Engineer: The target is a CooT family nickel-binding protein from Chloroflexota, and the binder is an antibody Fv.
Target: MCIATVYVDEAGRMERVMQDVISVESENYGILLTTILGEEKLLEGKIKDIDFLKHSVIVEKDTSNK
Starting Fv, heavy then light variable domain: VH: QVQLVQSGAEVKKPGSSVKVSCKASGGTSSNLVISWVRQAPGQGLEWMGWIKLGDGDTNYAQKFQGRVIITADESSNTAYMELNSLKSEDTAVYYCAKERELISMSGGISHWYVLHIWGQGTMVTVSS VL: DIVLTQTPLSLPVSLGDQASISCRSSQSLLDSDGNNYLHWYLQKPGQSPKLLIYKVSYRASGVPDRFSGSGSGTDFTLKISRVEAEDLGVYFCSQNLEGSPSTFGAGTKLELK

Backbone model:
């Protein structure tokens, strides 16, 4: 089972927004994150980087949605 | 996906209390936030309060402070709303709704909440 | 508390009409983060409310593109470009600006003439 920690990158500053994420789904205006326990968050942004060794996903602002 | 199933309709006398249950299925109780909203016949929606199932934190609308008690049973993924000292104007459909957290990066990182998934509603009738 | 005033309260239409619903807030819903904390719900007859549009203009999953939202600050509008029978019901605007209790507008009933 693949479990990830999701961060947002705001102008070079990283903030952890969700742990234990097992599912990432596209939505109209961002990505829907779901934890192993079923907690959901809709994160407005696009994936910048995925690091499989660190089990991390970095999300940044999606300026193309205007 | 989480589904919310509420207890059945109730008929109550003035001065009594009612306790409505809201069972979440298809997920867990950790970090779920459940709001209670009521709708009197032919009228709009009125927010009553919320509970975080994970830690039991609550928040009540000022109008209901002192009359409403919102609780949770984490082991059964169930939230409860108890309304005391019922009056005829408390006749309404009572809804539970699961909040969805939204994380926005406009102007900095911010957290939003919307009432995403709603229970089917519980009719509570207060009559003599 | 923040008061949301919807107009009109009743909106009779024919199928295929364009419909427009206004929501005015007693104070600005624009937060320092640049977002307006205004959402729309639809309650079809005999059903519980459902999220229609969040954050002024973002359609919830499964909501047809004939629905659009606009506005900023204190004035917000929901538009339906071509009303269909499934669109009939009561539309509520809602705000959840941080630091204030959540509130709802009184609703706008979209109904056939």
What does the site look like?

Analyst: On the target, strands carry acidic residues (E10, E15, E39, E40, E44, E60) beside greasy ones (V8, V17, L42, L43), with K41 among them. Loops add E27, N28, Y29, L37 and K61. Most of the starting contacts come from heavy CDR-H3: E101 forms a salt bridge with K41, I103 lies against K41 and L43, and M105 and I109 both reach V8. On the light chain, K55 pairs with E44 and Y58 rests on Y29. Numbering runs sequentially along each chain. Structures and verdicts alike are computed estimates of interface quality, with no experiment behind them.

Engineer: The starting design is the first reference. What happens with heavy N31E in CDR-H1 together with heavy E101Y in CDR-H3?

Analyst: The pair is predicted to be damaging, so the reference stays. Before, N31 hydrogen-bonds to target E39, and E101 holds K41. The model settles on no reliable pose for the variant, so its new contacts can't be read. A likely reason is charge: N31E brings a negative group towards E39, while E101Y gives up the one that pairs with K41. The two effects can't be separated.

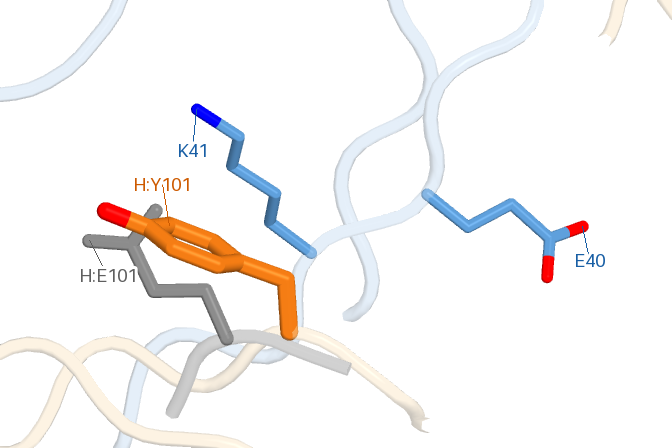
Heavy E101Y, with the old side chain in gray, the new one in orange and target residues E40 and K41 in blue. Dashes in these pictures mark polar contacts in a single prediction; the text follows the consensus of the predictions, so the two can differ.

Engineer: Now heavy I103N with heavy S106V, both in CDR-H3.

Analyst: Predicted binding is reduced, and neither mutation is kept. In the reference, I103 covers K41 and L43 and shares backbone hydrogen bonds with L42 and E44; S106 only grazes K61. The variant's pose is too uncertain to interpret. Polar asparagine probably suits the greasy surface at L43 less well than isoleucine, but the share due to S106V is unknown.

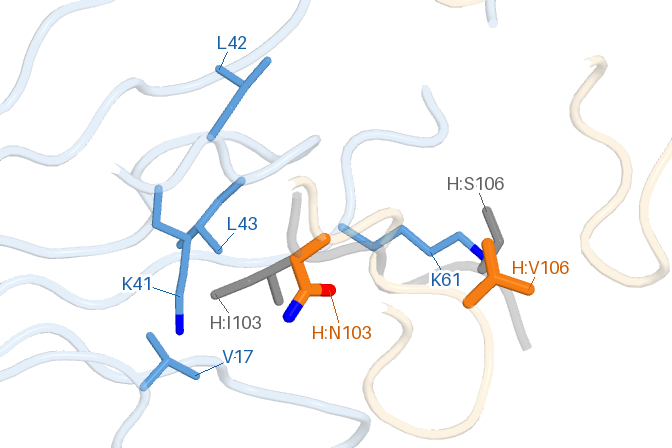
Heavy I103N and S106V, shown with target residues V17, K41, L42, L43 and K61.

Engineer: Next is heavy H116K, near the end of CDR-H3.

Analyst: This variant is expected to be a weaker binder, and H116 stays. The histidine has no lasting contact with the target, and the lysine variant gives no dependable pose. The contacts therefore offer no explanation.

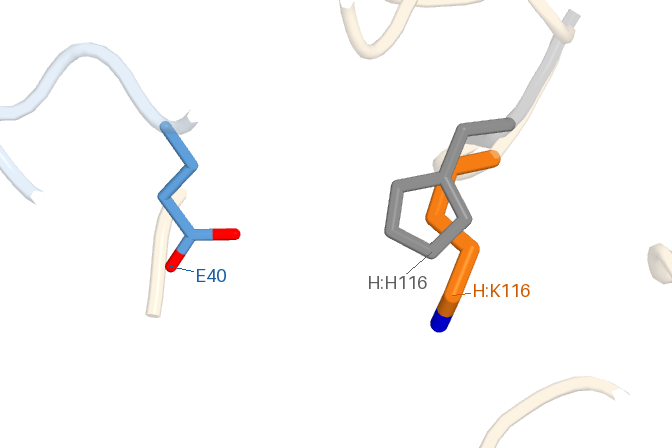
Heavy H116K, shown with target residue E40.

Engineer: And light S57A in CDR-L2?

Analyst: It is predicted to be tolerated, with no real change, so the reference keeps S57. The serine makes no stable contact with the target, and the alanine just brushes Y29. Swapping one small side chain for another at the edge of the site presumably alters little.

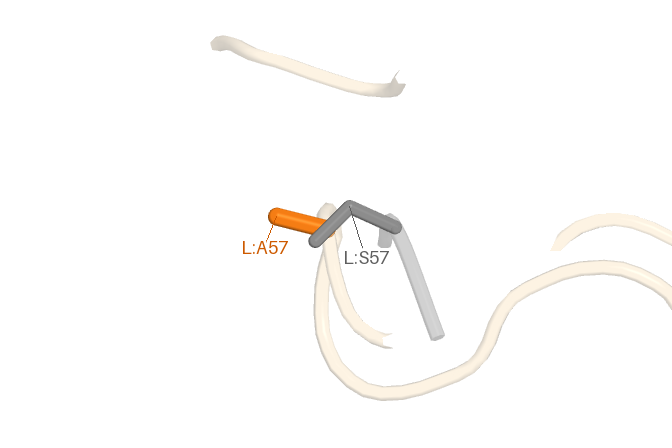
Light S57A, with no target residue close enough to be drawn.

Engineer: Two CDR-H3 mutations again: heavy R100S and heavy G107P.

Analyst: Together they are predicted to be harmful, and the reference is unchanged. R100 lightly touches E27, L32, E40 and L42, while G107 skims E10. No trustworthy pose exists for the variant. Losing a positive charge near E27 and E40 is a plausible cost, and proline's stiffness at 107 may be another. This pair doesn't say which matters more.

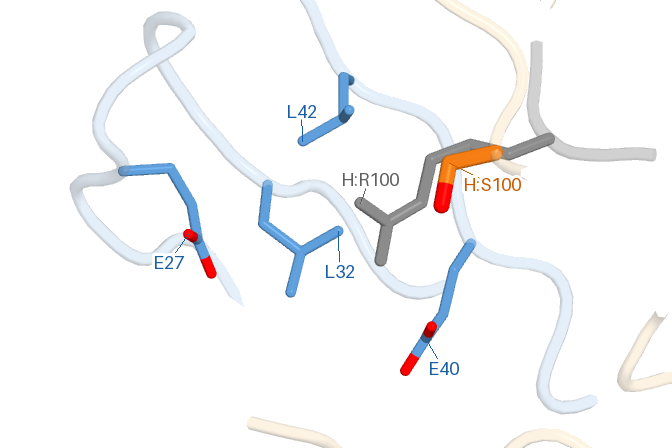
Heavy R100S, shown with target residues E27, L32, E40 and L42.

Engineer: What about heavy T28N in CDR-H1?

Analyst: Predicted binding is unchanged, and T28 remains. The threonine has no steady contact, whereas the asparagine settles against T34 and G38. Elsewhere, the backbone hydrogen bond from heavy G108 to E10 disappears. The gain and the loss may roughly cancel.

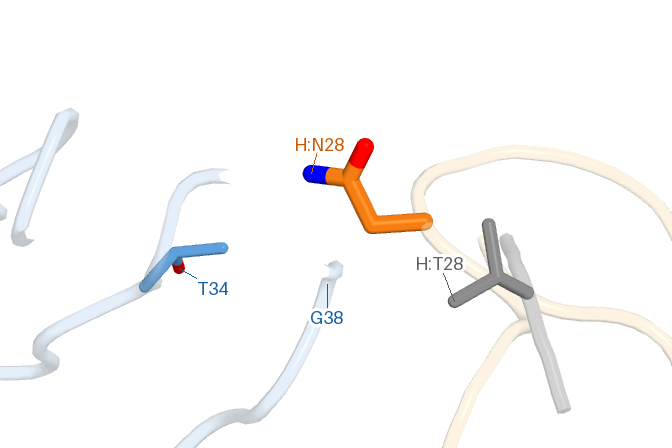
Heavy T28N, with the old binder laid onto the new pose, shown with target residues T34 and G38.

Engineer: Light Y54M sits in the framework, just before CDR-L2. How does it do?

Analyst: The modelled interface improves by a large margin, and M54 is carried forward into a new reference. The direct change is modest: Y54 lightly touches Y29, L42 and E44, and M54 touches only the first two. Around it, heavy L102 now also rests on Y29, and the backbones of heavy I103 and M105 hydrogen-bond to Y29 and E44. Light K55 loses its salt bridge with E44. Perhaps the slimmer, nonpolar methionine lets CDR-H3 fit better here.

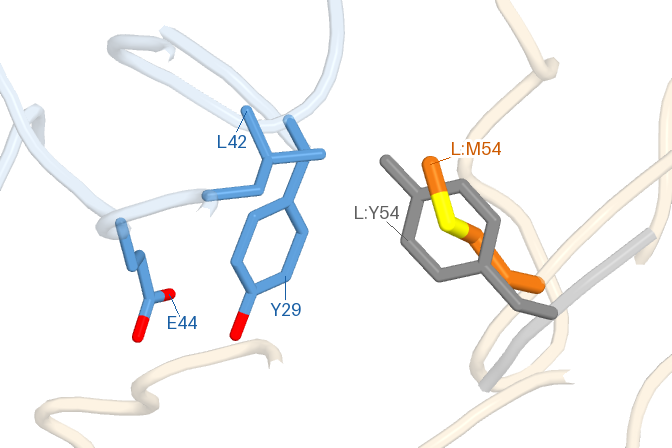
Light Y54M, shown with target residues Y29, L42 and E44.

Engineer: On that new reference, consider heavy L102Y with heavy S104V, both in CDR-H3.

Analyst: The pair is predicted to be severely damaging and is dropped. L102 lies on Y29 and L42, and S104 hydrogen-bonds to E44. The variant has no pose worth reading. Valine can't replace serine's side-chain hydrogen bond, and tyrosine is bulkier than leucine, so either could contribute.

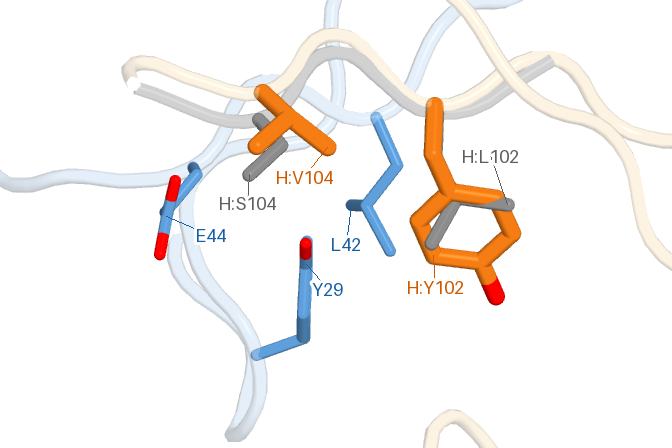
Heavy L102Y and S104V, shown with target residues Y29, L42 and E44.

Engineer: Back to CDR-H1, with heavy T28K.

Analyst: This one is predicted to be harmless, neither gaining nor losing, and T28 stays. Threonine lightly meets L37; lysine does the same and reaches G38. With so little contact before or after, a flat result is unsurprising.

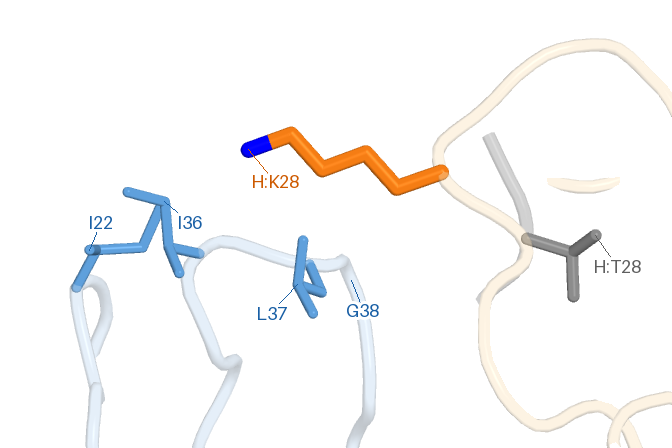
Heavy T28K, shown with target residues I22, I36, L37 and G38.

Engineer: Heavy S104V on its own?

Analyst: Predicted binding is reduced, so S104 is retained. The hydrogen bond to E44 goes, and valine only grazes E44 and Y29. Heavy W112 and the backbone of heavy I103 also let go of Y29, despite new backbone bonds from M105 to K61 and from G107 to E10. Losing serine's polar group beside E44 is the simplest reading. The earlier pair with L102Y fares worse still, which hints that L102Y adds harm of its own.

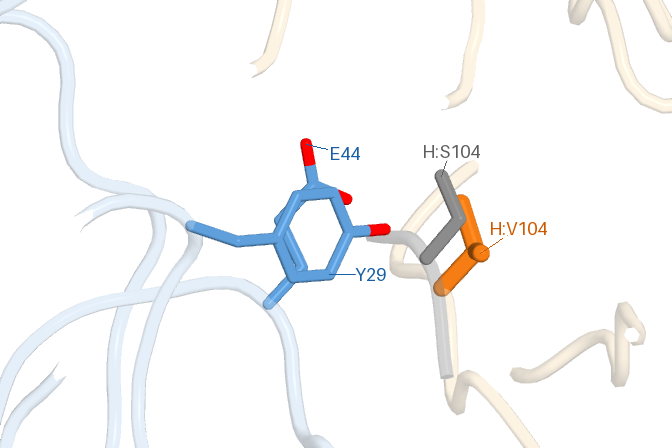
Heavy S104V, shown with target residues Y29 and E44.

Engineer: Light Y58D, in CDR-L2.

Analyst: It is expected to be a much weaker binder, and Y58 stays. The tyrosine rests on Y29; the aspartate leaves it and sits near E44, negative beside negative. Light K55 regains its salt bridge with E44, but heavy R100 loses its own with E40, and heavy L102 comes off Y29. Loss of the ring and the like charges probably both count.

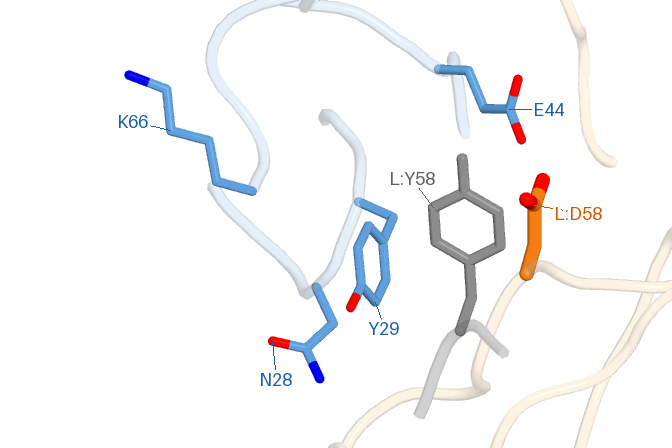
Light Y58D, shown with target residues N28, Y29, E44 and K66.

Engineer: And light Y58S at the same position?

Analyst: That is predicted to be harmful too, though less so than Y58D, and the reference holds. Serine still touches Y29, but offers a much smaller surface and no ring. Heavy M105 loses contact with E44 and V59, while K55 again pairs with E44. Serine avoids the charge clash, which may be why it does less damage.

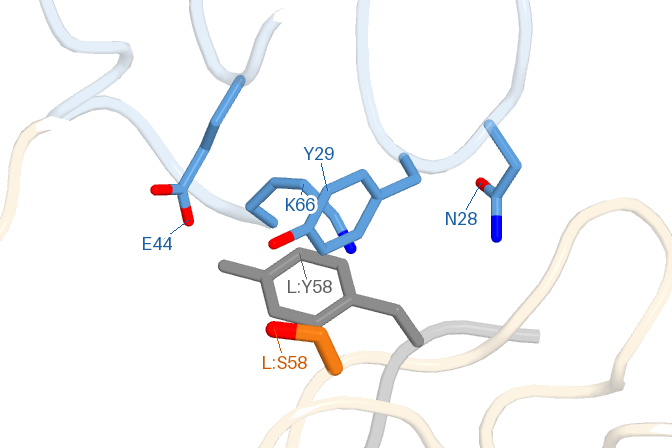
Light Y58S, shown with target residues N28, Y29, E44 and K66.

Engineer: Heavy S106R, in CDR-H3?

Analyst: The modelled interface deteriorates sharply, and S106 is kept. Serine slightly touches E44 and K61; arginine keeps only a light touch on E44. Heavy W112 loses its hydrogen bond to Y29, even as light K55 regains E44. A long, positive side chain probably fits poorly this close to K61.

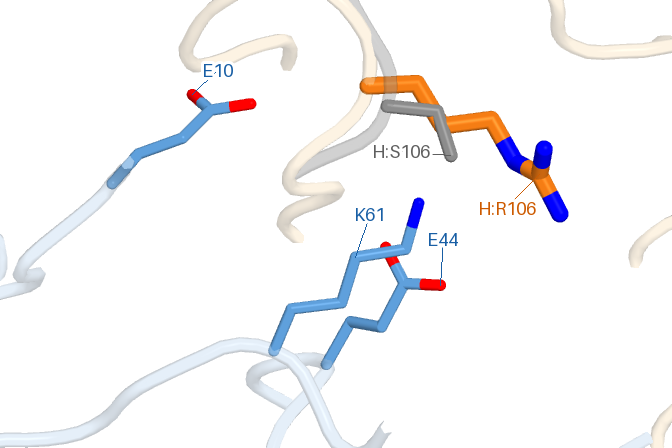
Heavy S106R, shown with target residues E10, E44 and K61.

Engineer: Heavy L102F alone?

Analyst: The variant is predicted to be damaging, and L102 remains. Phenylalanine keeps L42 but loses Y29. The backbone bonds from I103 to Y29 and from M105 to E44 vanish as well, although heavy S30 and W112 find new hydrogen bonds to L37's backbone and E44. The ring may simply be too large for this spot.

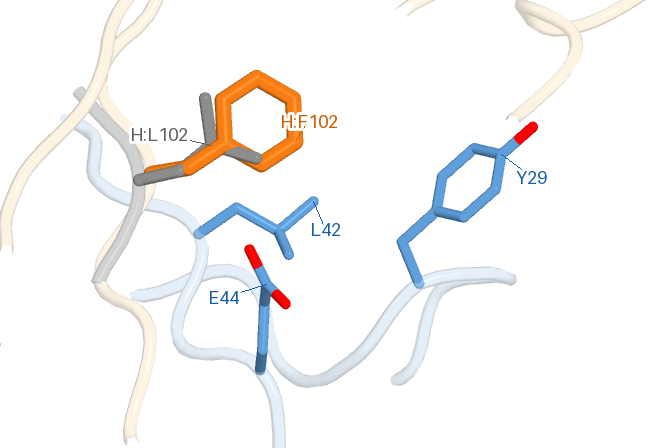
Heavy L102F, shown with target residues Y29, L42 and E44.

Engineer: Heavy T28E together with heavy E101D?

Analyst: Predicted binding is reduced, and neither mutation is adopted. E28 still only skims L37, and D101 keeps both the salt bridge with K41 and the backbone pairing with L42. Heavy M105 loses E44, while G107 gains a backbone bond to E10. These contacts don't clearly account for the drop, nor show which mutation causes it.

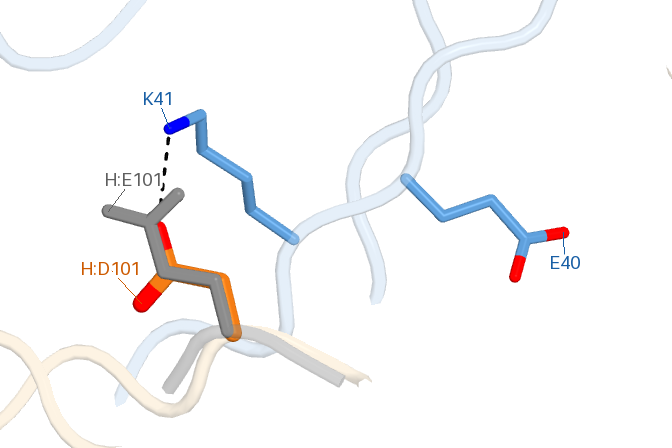
Heavy E101D, shown with target residues E40 and K41.

Engineer: Light A60S, in CDR-L2?

Analyst: No meaningful change is predicted: the mutation is tolerated, and A60 stays. Both residues make the same faint contact with N28, and they differ little in size.

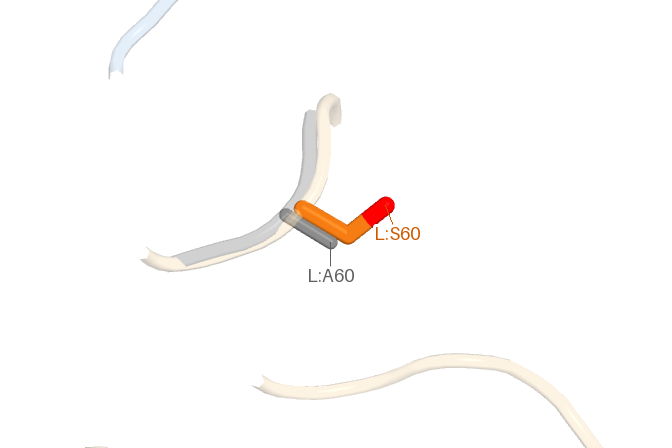
Light A60S, with no target residue close enough to be drawn.

Engineer: Then heavy L102I with light K55M.

Analyst: The pair is predicted to be advantageous, a plain gain, and both mutations enter the reference. I102 keeps L102's contacts with Y29 and L42. K55 gives up a hydrogen bond to Y29, and M55 has no steady contact. Backbone bonds appear from heavy M105 to K61 and from G107 to E10, while I103 and W112 lose theirs to Y29. Isoleucine matches leucine in size and greasiness, which fits its acceptance, but the source of the gain can't be assigned to either mutation.

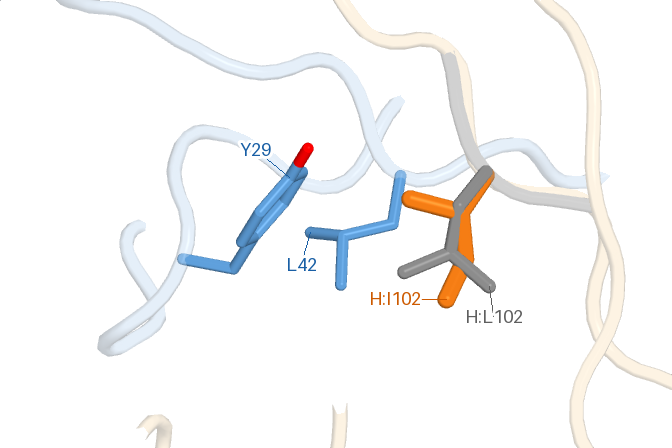
Heavy L102I, shown with target residues Y29 and L42.

Engineer: Which design stands at the end?

Analyst: The last reference, carrying light Y54M, light K55M and heavy L102I. It is predicted to be far better than the start, with moderate confidence in its modelled interface.
Final Fv, heavy then light variable domain: VH: QVQLVQSGAEVKKPGSSVKVSCKASGGTSSNLVISWVRQAPGQGLEWMGWIKLGDGDTNYAQKFQGRVIITADESSNTAYMELNSLKSEDTAVYYCAKEREIISMSGGISHWYVLHIWGQGTMVTVSS VL: DIVLTQTPLSLPVSLGDQASISCRSSQSLLDSDGNNYLHWYLQKPGQSPKLLIMMVSYRASGVPDRFSGSGSGTDFTLKISRVEAEDLGVYFCSQNLEGSPSTFGAGTKLELK

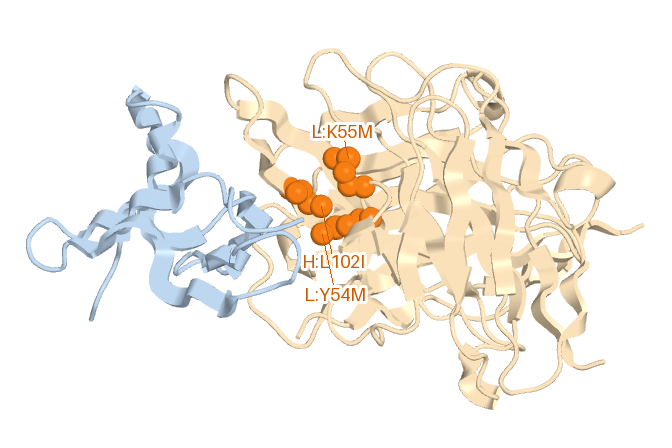
The whole final complex, with the target in pale blue, the binder in pale orange and the side chains that differ from the start as orange spheres.

Engineer: So what does this target want from a binder?

Analyst: The predictions favor a heavy CDR-H3 that matches the target's mix of greasy and charged residues. At heavy 102, a compact aliphatic side chain suits Y29 and L42: phenylalanine is harmful alone, and tyrosine fails in a pair. Heavy 103 appears to want a greasy residue against L43, and heavy 100 a positive one near E27 and E40, though both were changed only alongside other mutations. Glutamate at heavy 101 answers K41; its replacements also came in pairs. Heavy 104 favors serine's polarity over valine, and heavy 106 disfavors arginine.

On the light chain, position 58 wants tyrosine's broad ring against Y29, and methionine at 54 is strongly favored over tyrosine. K55's salt bridge with E44 looks dispensable: it returns in several weaker variants and is absent from the final design.

What to avoid is added negative charge facing E44, and probably E39, as well as bulk at heavy 102. Heavy 28 accepts asparagine or lysine, and light 57 and 60 accept small swaps, so these positions offer freedom but no predicted gain so far. Heavy H116 is a caution: it touches nothing steadily, yet changing it to lysine is still predicted to hurt.